# Fitting a nanobody to an alanine-rich helix

How does a binder grip a surface that offers little more than methyl groups? The target, a bacterial CRM domain-containing protein, presents an alanine-rich helix bordered by charged side chains and loops. A partner has to cover the shallow, nonpolar middle while accommodating polar groups that would otherwise be satisfied by water.

Target sequence: MLTLNSNQRQYLRRLAHDLKPVVQIGKQGLSSTVVAAVAAALDAHELIKVKFGEFKEERRELTDQLVADTEATLVALVGNVAILYRPSRLDDKQVIVLPR

Starting nanobody (VHH): DVQLVESGGGLVQPGGSLRLSCAASGFTLSDYTVGWFRQAPGKEREFIGAISARSDSPYYAVSEKGRFTISRDNSKNTLYLQMNSLRPEDTAVYYCAAIRVRDGRDEYEIIFYWGQGTLVTVSS

Every structure and every verdict on binding here comes from computation, not measurement. Residues are numbered sequentially along each chain, without an antibody numbering scheme.

In the starting model, the binder's CDR3 lays Ile99, Val101, Ile110 and Phe112 along the target helix from Thr33 to Ala44. Framework residues cover the beginning of that helix, while CDR2 faces a polar patch formed by the target's Asp43, Glu71, Arg86 and Arg89.

## 1. I110L

Does I110L impair binding to the target? Yes, binding is predicted to suffer. Ile110 in CDR3 rests against the target's Ala37, and the leucine variant finds no reliable placement on the target. The two side chains match in size and greasiness, so the position of the branch may be what matters. The starting design stays.

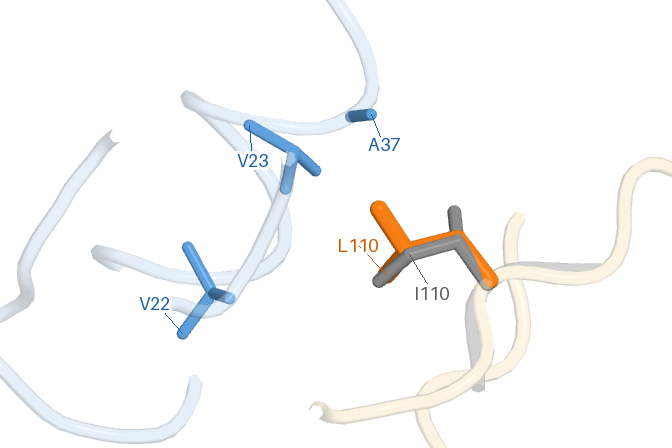
I110L, with the old side chain in gray, the new one in orange, and target residues Val22, Val23 and Ala37 in blue. In every panel, a dashed line is a polar contact in that particular model; only those that persist from model to model count as bonds in the text.

## 2. Y59A

Is binding preserved, improved or reduced after Y59A? Preserved, by prediction. Tyr59 in CDR2 lies against the target's Ala39, Glu71 and Arg86 and hydrogen-bonds to Asp43, whereas alanine keeps only the Glu71 contact. The ring apparently contributes less than its contacts suggest. With no gain, the change is set aside.

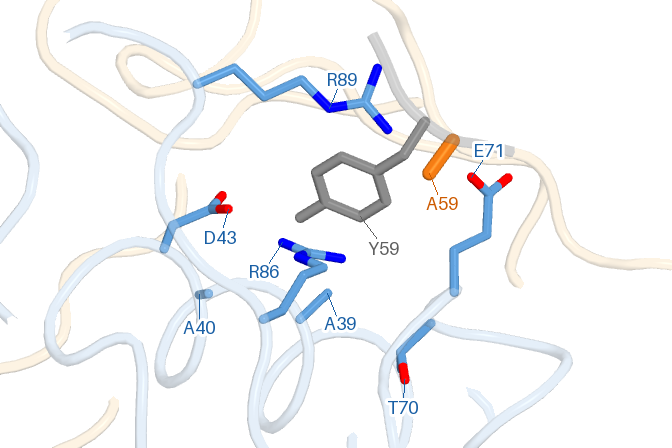
Y59A among target residues including Ala39, Asp43, Glu71 and Arg86.

## 3. S52H

Is S52H worth making? Probably not, as binding is predicted to fall. Ser52 in CDR2 sits against the target's Asp43, and with histidine the complex cannot be modelled with confidence. An imidazole ring may need more room than this spot allows, so serine stays.

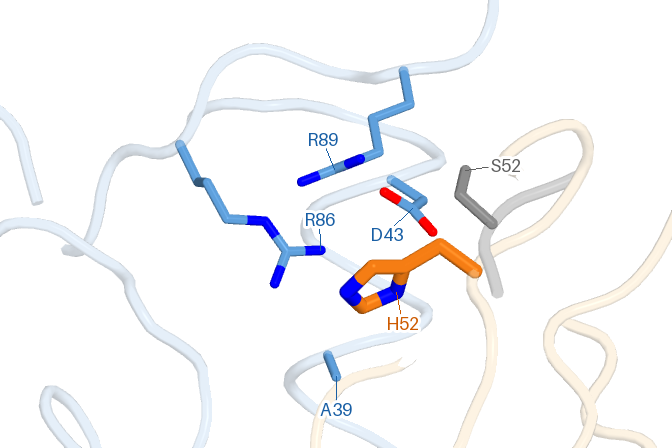
S52H near the target's Ala39, Asp43, Arg86 and Arg89.

## 4. S57A

Does S57A weaken binding? No, it is predicted to improve it. This CDR2 position leans on the target's Arg89 both before and after, so the contacts do not explain the gain. Perhaps the serine hydroxyl gives up water without finding a good partner in return. This variant becomes the best design so far.

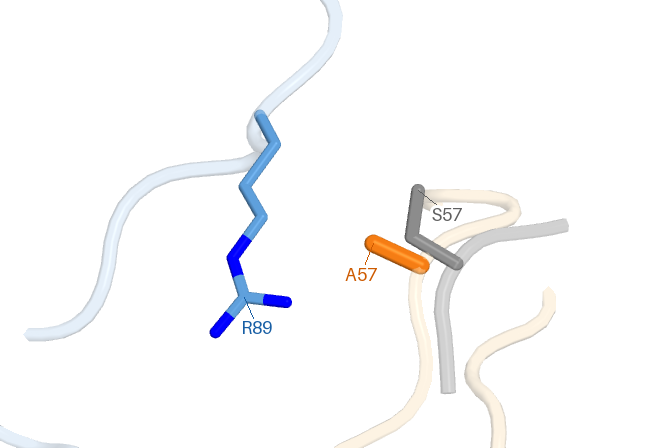
S57A beside the target's Arg89.

## 5. I99Y

Does binding hold, rise or fall with I99Y? It is predicted to fall sharply. Ile99 in CDR3 covers the target's Ala36 and Ala40, and the tyrosine variant yields no trustworthy arrangement of the two proteins. These alanines probably offer no pocket for a large ring, which could prop the surfaces apart. Isoleucine is retained.

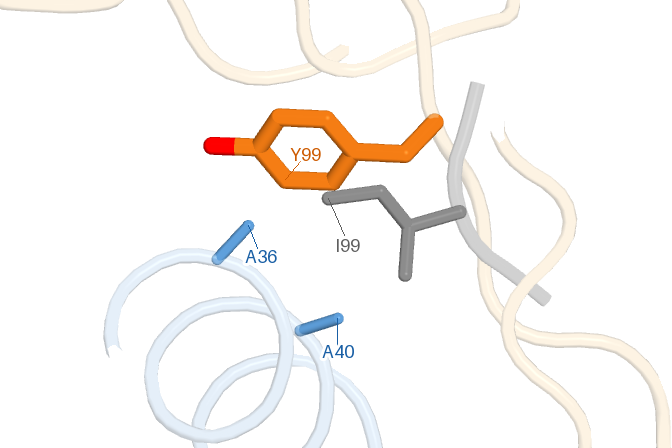
I99Y opposite the target's Ala36 and Ala40.

## 6. Y59W

Would Y59W pay off? Probably not, since weaker binding is expected. In the best design so far, Tyr59 of CDR2 contacts the target's Glu71 and Arg86, while tryptophan meets Ala39, Thr70 and Glu71. Nearby, the binder's Tyr60 and Val62 lose their backbone hydrogen bonds to the target's Glu71 and Asp69, respectively. Since alanine is tolerated here, the likely trouble is extra bulk displacing the neighboring backbone. Tyrosine stays.

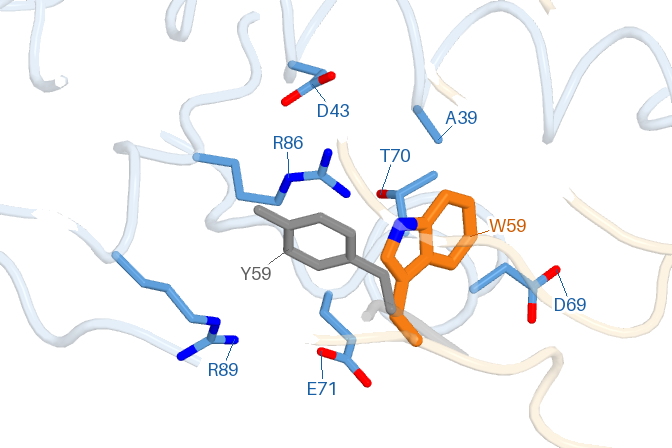
Y59W with target residues including Ala39, Asp69, Thr70, Glu71 and Arg86.

## 7. P58T

Does P58T harm binding? No, the prediction is an improvement. Pro58 in CDR2 only grazes the target's Arg89, whereas Thr58 makes a backbone hydrogen bond to it. Replacing proline frees the backbone and restores an amide hydrogen, either of which could help that bond form.

Meanwhile, the binder's Arg54 stops resting on the target's Asp43 and loses its hydrogen bonds to the backbone of Asp43 and Lys93. The trade appears favorable, and P58T joins S57A in the best design so far.

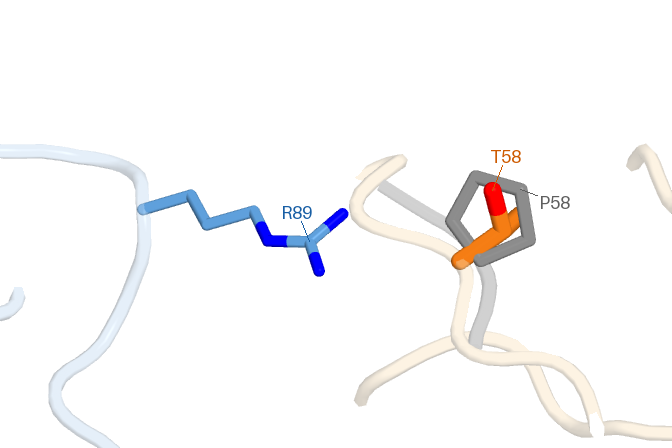
P58T next to the target's Arg89.

## 8. F112E

Is binding maintained, strengthened or weakened by F112E? Weakened, according to the model. Phe112 in CDR3 spreads over the target's Thr33, Ala36 and Ala37, but glutamate hardly reaches that threonine. A carboxylate is probably a poor cover for so nonpolar a patch.

The binder's framework is affected too: Arg45 loses its backbone hydrogen bond to target Ser32, Phe47 leaves target Ala36, and Trp114 leaves target Thr33. New contacts from the binder's Phe47 to target Asp69 and from its Arg54 to target Lys93 do not compensate, and the change is dropped.

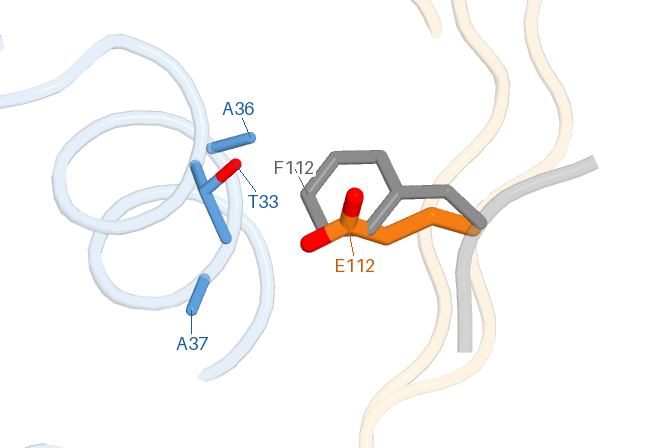
F112E over the target's Thr33, Ala36 and Ala37.

## 9. V101N

Is there anything to gain from V101N? Probably not, as a large loss of binding is predicted. Val101 in CDR3 sits on the target's Ala40, while asparagine merely brushes Ala41. The target's Lys20 also loses a backbone hydrogen bond with the binder's Gly104 and its contact with Tyr108. Asparagine is close to valine in size, which suggests that its polarity or shape suits the alanine surface poorly. Valine remains.

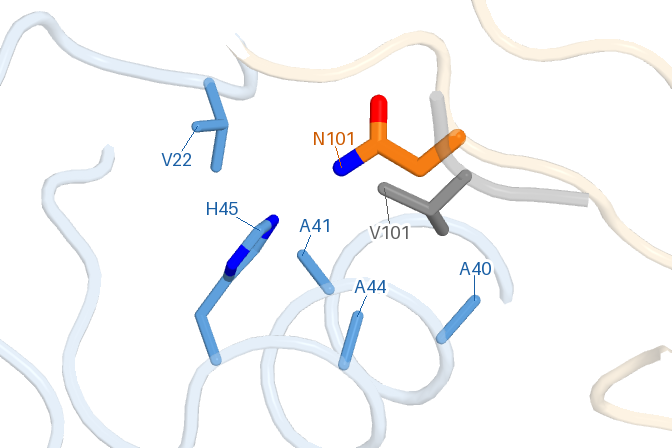
V101N facing the target's Val22, Ala40, Ala41, Ala44 and His45.

## 10. V101Y

Does V101Y impair binding? Yes, and the predicted loss is severe. Where valine lets CDR3 settle on the target's Ala40, tyrosine leaves no dependable model of the complex. Taken with the asparagine result, this suggests that the position needs a side chain both compact and nonpolar. Valine again stays.

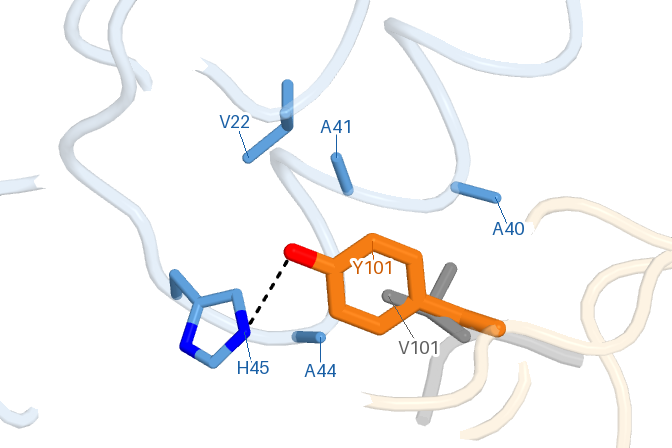
V101Y with the target's Val22, Ala40, Ala41, Ala44 and His45.

## 11. A53P

Is binding preserved, improved or reduced following A53P? Improved, the model predicts. Ala53 in CDR2 makes a backbone hydrogen bond to the target's Asp43, and proline instead nestles against that residue. This exchange alone does not account for a gain, but proline restricts the backbone and may hold the loop in a suitable shape. A53P is carried forward with S57A and P58T.

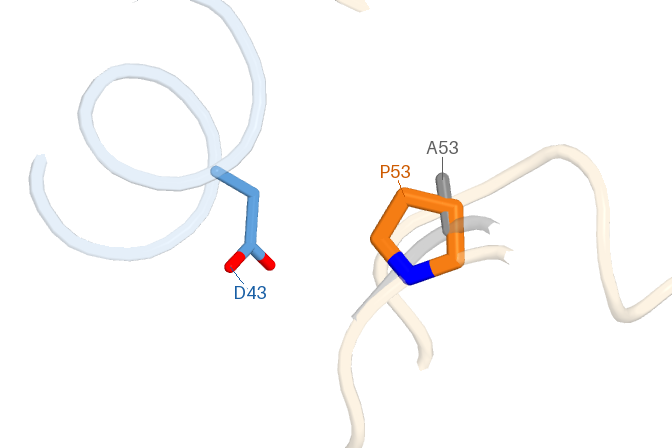
A53P beside the target's Asp43.

## 12. R54G

Is R54G worthwhile? Not for binding, where no real difference is expected. By now Arg54 in CDR2 only skims the target's Leu90, and glycine has similarly faint contact with Leu90 and Lys93. The long, charged side chain seems to be doing little at the interface. The change is not adopted.

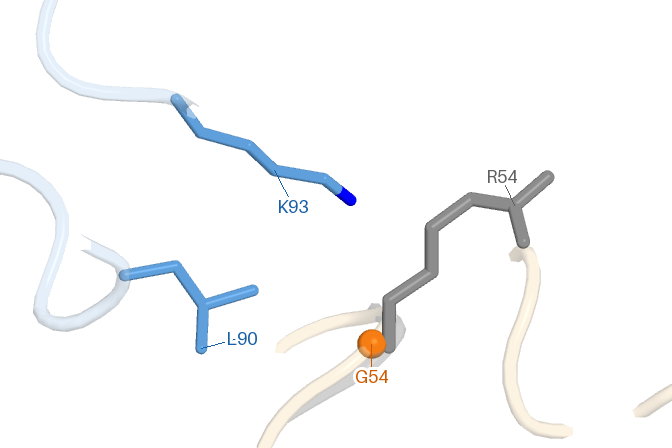
R54G near the target's Leu90 and Lys93.

## 13. I99V

Does I99V cost any binding? No, predicted binding is left essentially intact. Valine, one carbon smaller, keeps this CDR3 position on the target's Ala40 but gives up Ala36. A smaller branched side chain apparently covers enough of the helix, though it brings no advantage, so Ile99 is kept.

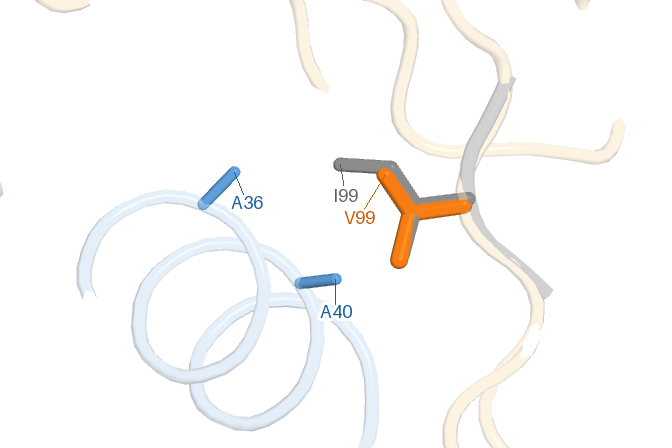
I99V against the target's Ala36 and Ala40.

## 14. E107Q

Does binding hold, rise or fall after E107Q? It is predicted to hold. Glu107 in CDR3 makes only glancing contact with the target's Lys20, and glutamine just brushes Lys20 and Pro21. Removing the negative charge should matter if it formed an important salt bridge, and nothing here suggests one. Glutamate stays.

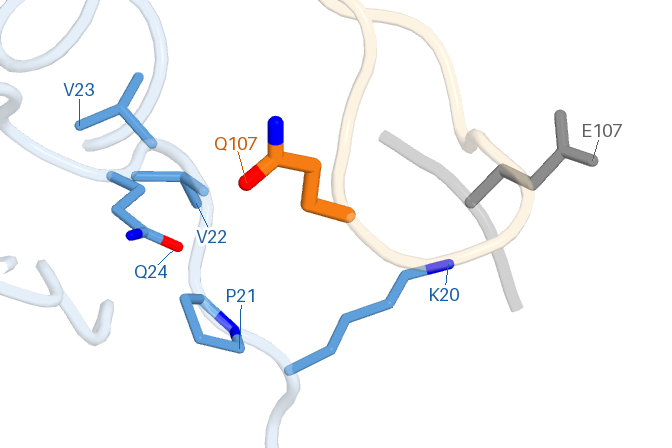
E107Q near target residues Lys20 through Gln24, with the old binder laid onto the new pose.

## 15. R105L

Would R105L be a useful change? Not for binding, which is expected to stay level. Arginine and leucine at this CDR3 position both scarcely reach the target's Lys20. A hydrophobic side chain helps when it has a surface to bury against, and it probably finds none here. The change is left out.

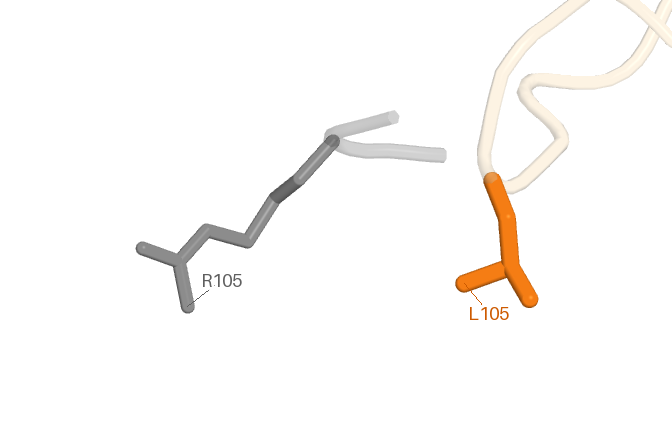
R105L with the old binder superimposed on the new pose and no target residue close enough to draw.

## 16. E107R

Does E107R weaken binding? No, it is computed to be about the same. Like glutamate, arginine at this CDR3 position only grazes the target's Lys20. Indifference even to charge reversal suggests that the side chain is mostly in water, which screens its charge. The best design so far is unchanged.

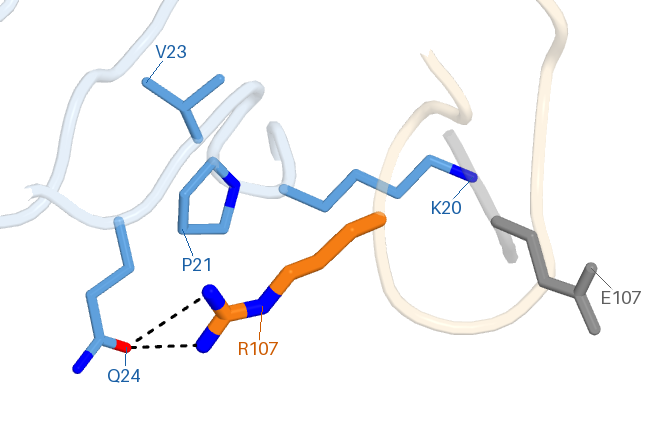
E107R with the target's Lys20, Pro21, Val23 and Gln24.

## 17. R105Q

Is binding maintained, strengthened or weakened by R105Q? Maintained, by prediction. Glutamine has the same marginal contact with the target's Lys20 as arginine does. Charged, nonpolar and neutral polar residues all fare alike, so this CDR3 side chain appears peripheral. Arginine is retained.

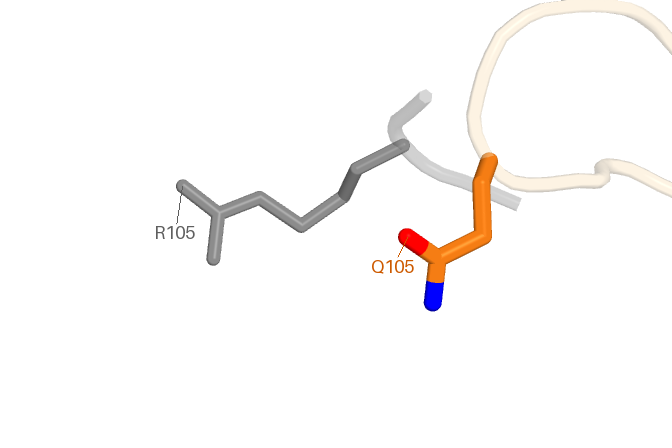
R105Q with the old binder overlaid on the new pose and no target residue within drawing distance.

## 18. Y108N

Is Y108N worth adopting? Not for binding, as little difference is predicted. Tyr108 in CDR3 lies against the target's Lys20, Val22 and His45, while asparagine makes no lasting contact with the target. The contacts do not explain why this costs so little, but as with Tyr59, a ring can touch the target without being needed. Tyrosine stays.

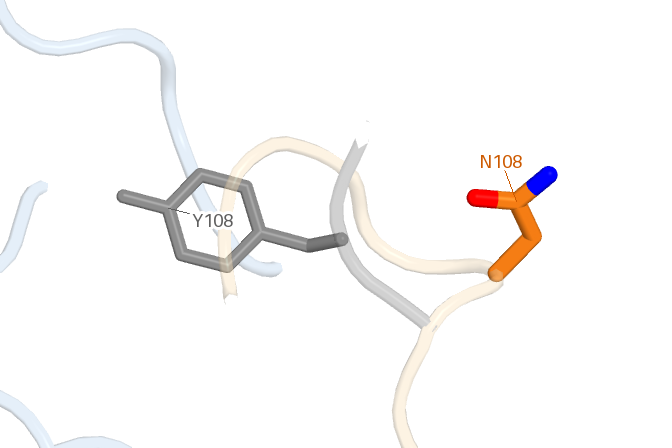
Y108N with the old binder laid onto the new pose and no target residue near enough to show.

## 19. I99F

Does I99F impair binding? Yes, a steep drop is predicted. Phenylalanine in CDR3 still contacts the target's Ala36 and Ala40, but other binder residues shift. Val101 trades target Ala44 for Ala41, Phe47 loses target Ala36, and Trp114 loses target Thr33. Because tyrosine also fares badly and valine is tolerated, the likely cause is a bulky ring disturbing the fit along the helix. The change is rejected.

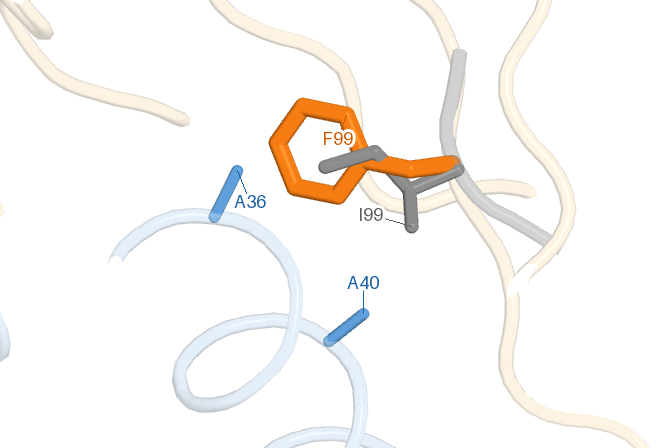
I99F over the target's Ala36 and Ala40.

## What this target wants from a binder

The best design overall carries A53P+S57A+P58T, all in CDR2. It is predicted to bind far better than the starting design, although confidence in the modelled interface is only moderate.

Final sequence: DVQLVESGGGLVQPGGSLRLSCAASGFTLSDYTVGWFRQAPGKEREFIGAISPRSDATYYAVSEKGRFTISRDNSKNTLYLQMNSLRPEDTAVYYCAAIRVRDGRDEYEIIFYWGQGTLVTVSS

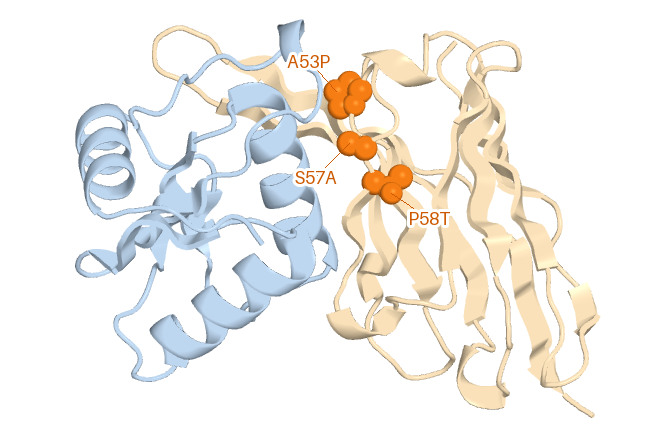
The whole final complex, with the target in pale blue, the binder in pale orange and the side chains of A53P+S57A+P58T as orange spheres.

Over the alanine-rich helix, the predictions favor closely fitted nonpolar side chains from CDR3: isoleucine or valine at 99, valine at 101, isoleucine at 110 and phenylalanine at 112. The binder's Phe37, Arg45, Phe47 and Trp114 extend this contact, and its Thr33 hydrogen-bonds to the target's Asp43, though no variant tests these positions.

At the polar border, the predictions favor compact CDR2 residues and backbone hydrogen bonds. The binder's Ser52 and Pro53 meet the target's Asp43, its Ala57 and Thr58 meet Arg89, and its framework residues Tyr60 and Val62 form backbone hydrogen bonds with the target's Glu71 and Asp69. Binder positions 54, 105, 107 and 108 tolerate the changes tried, as 59 tolerates alanine, without predicted gain.

The predictions argue against aromatic rings at binder positions 52, 99 and 101, and against enlarging 59 to tryptophan. They also disfavor asparagine at 101, glutamate at 112 and even leucine at 110. On so shallow a surface, a side chain apparently has to match in shape as well as in polarity.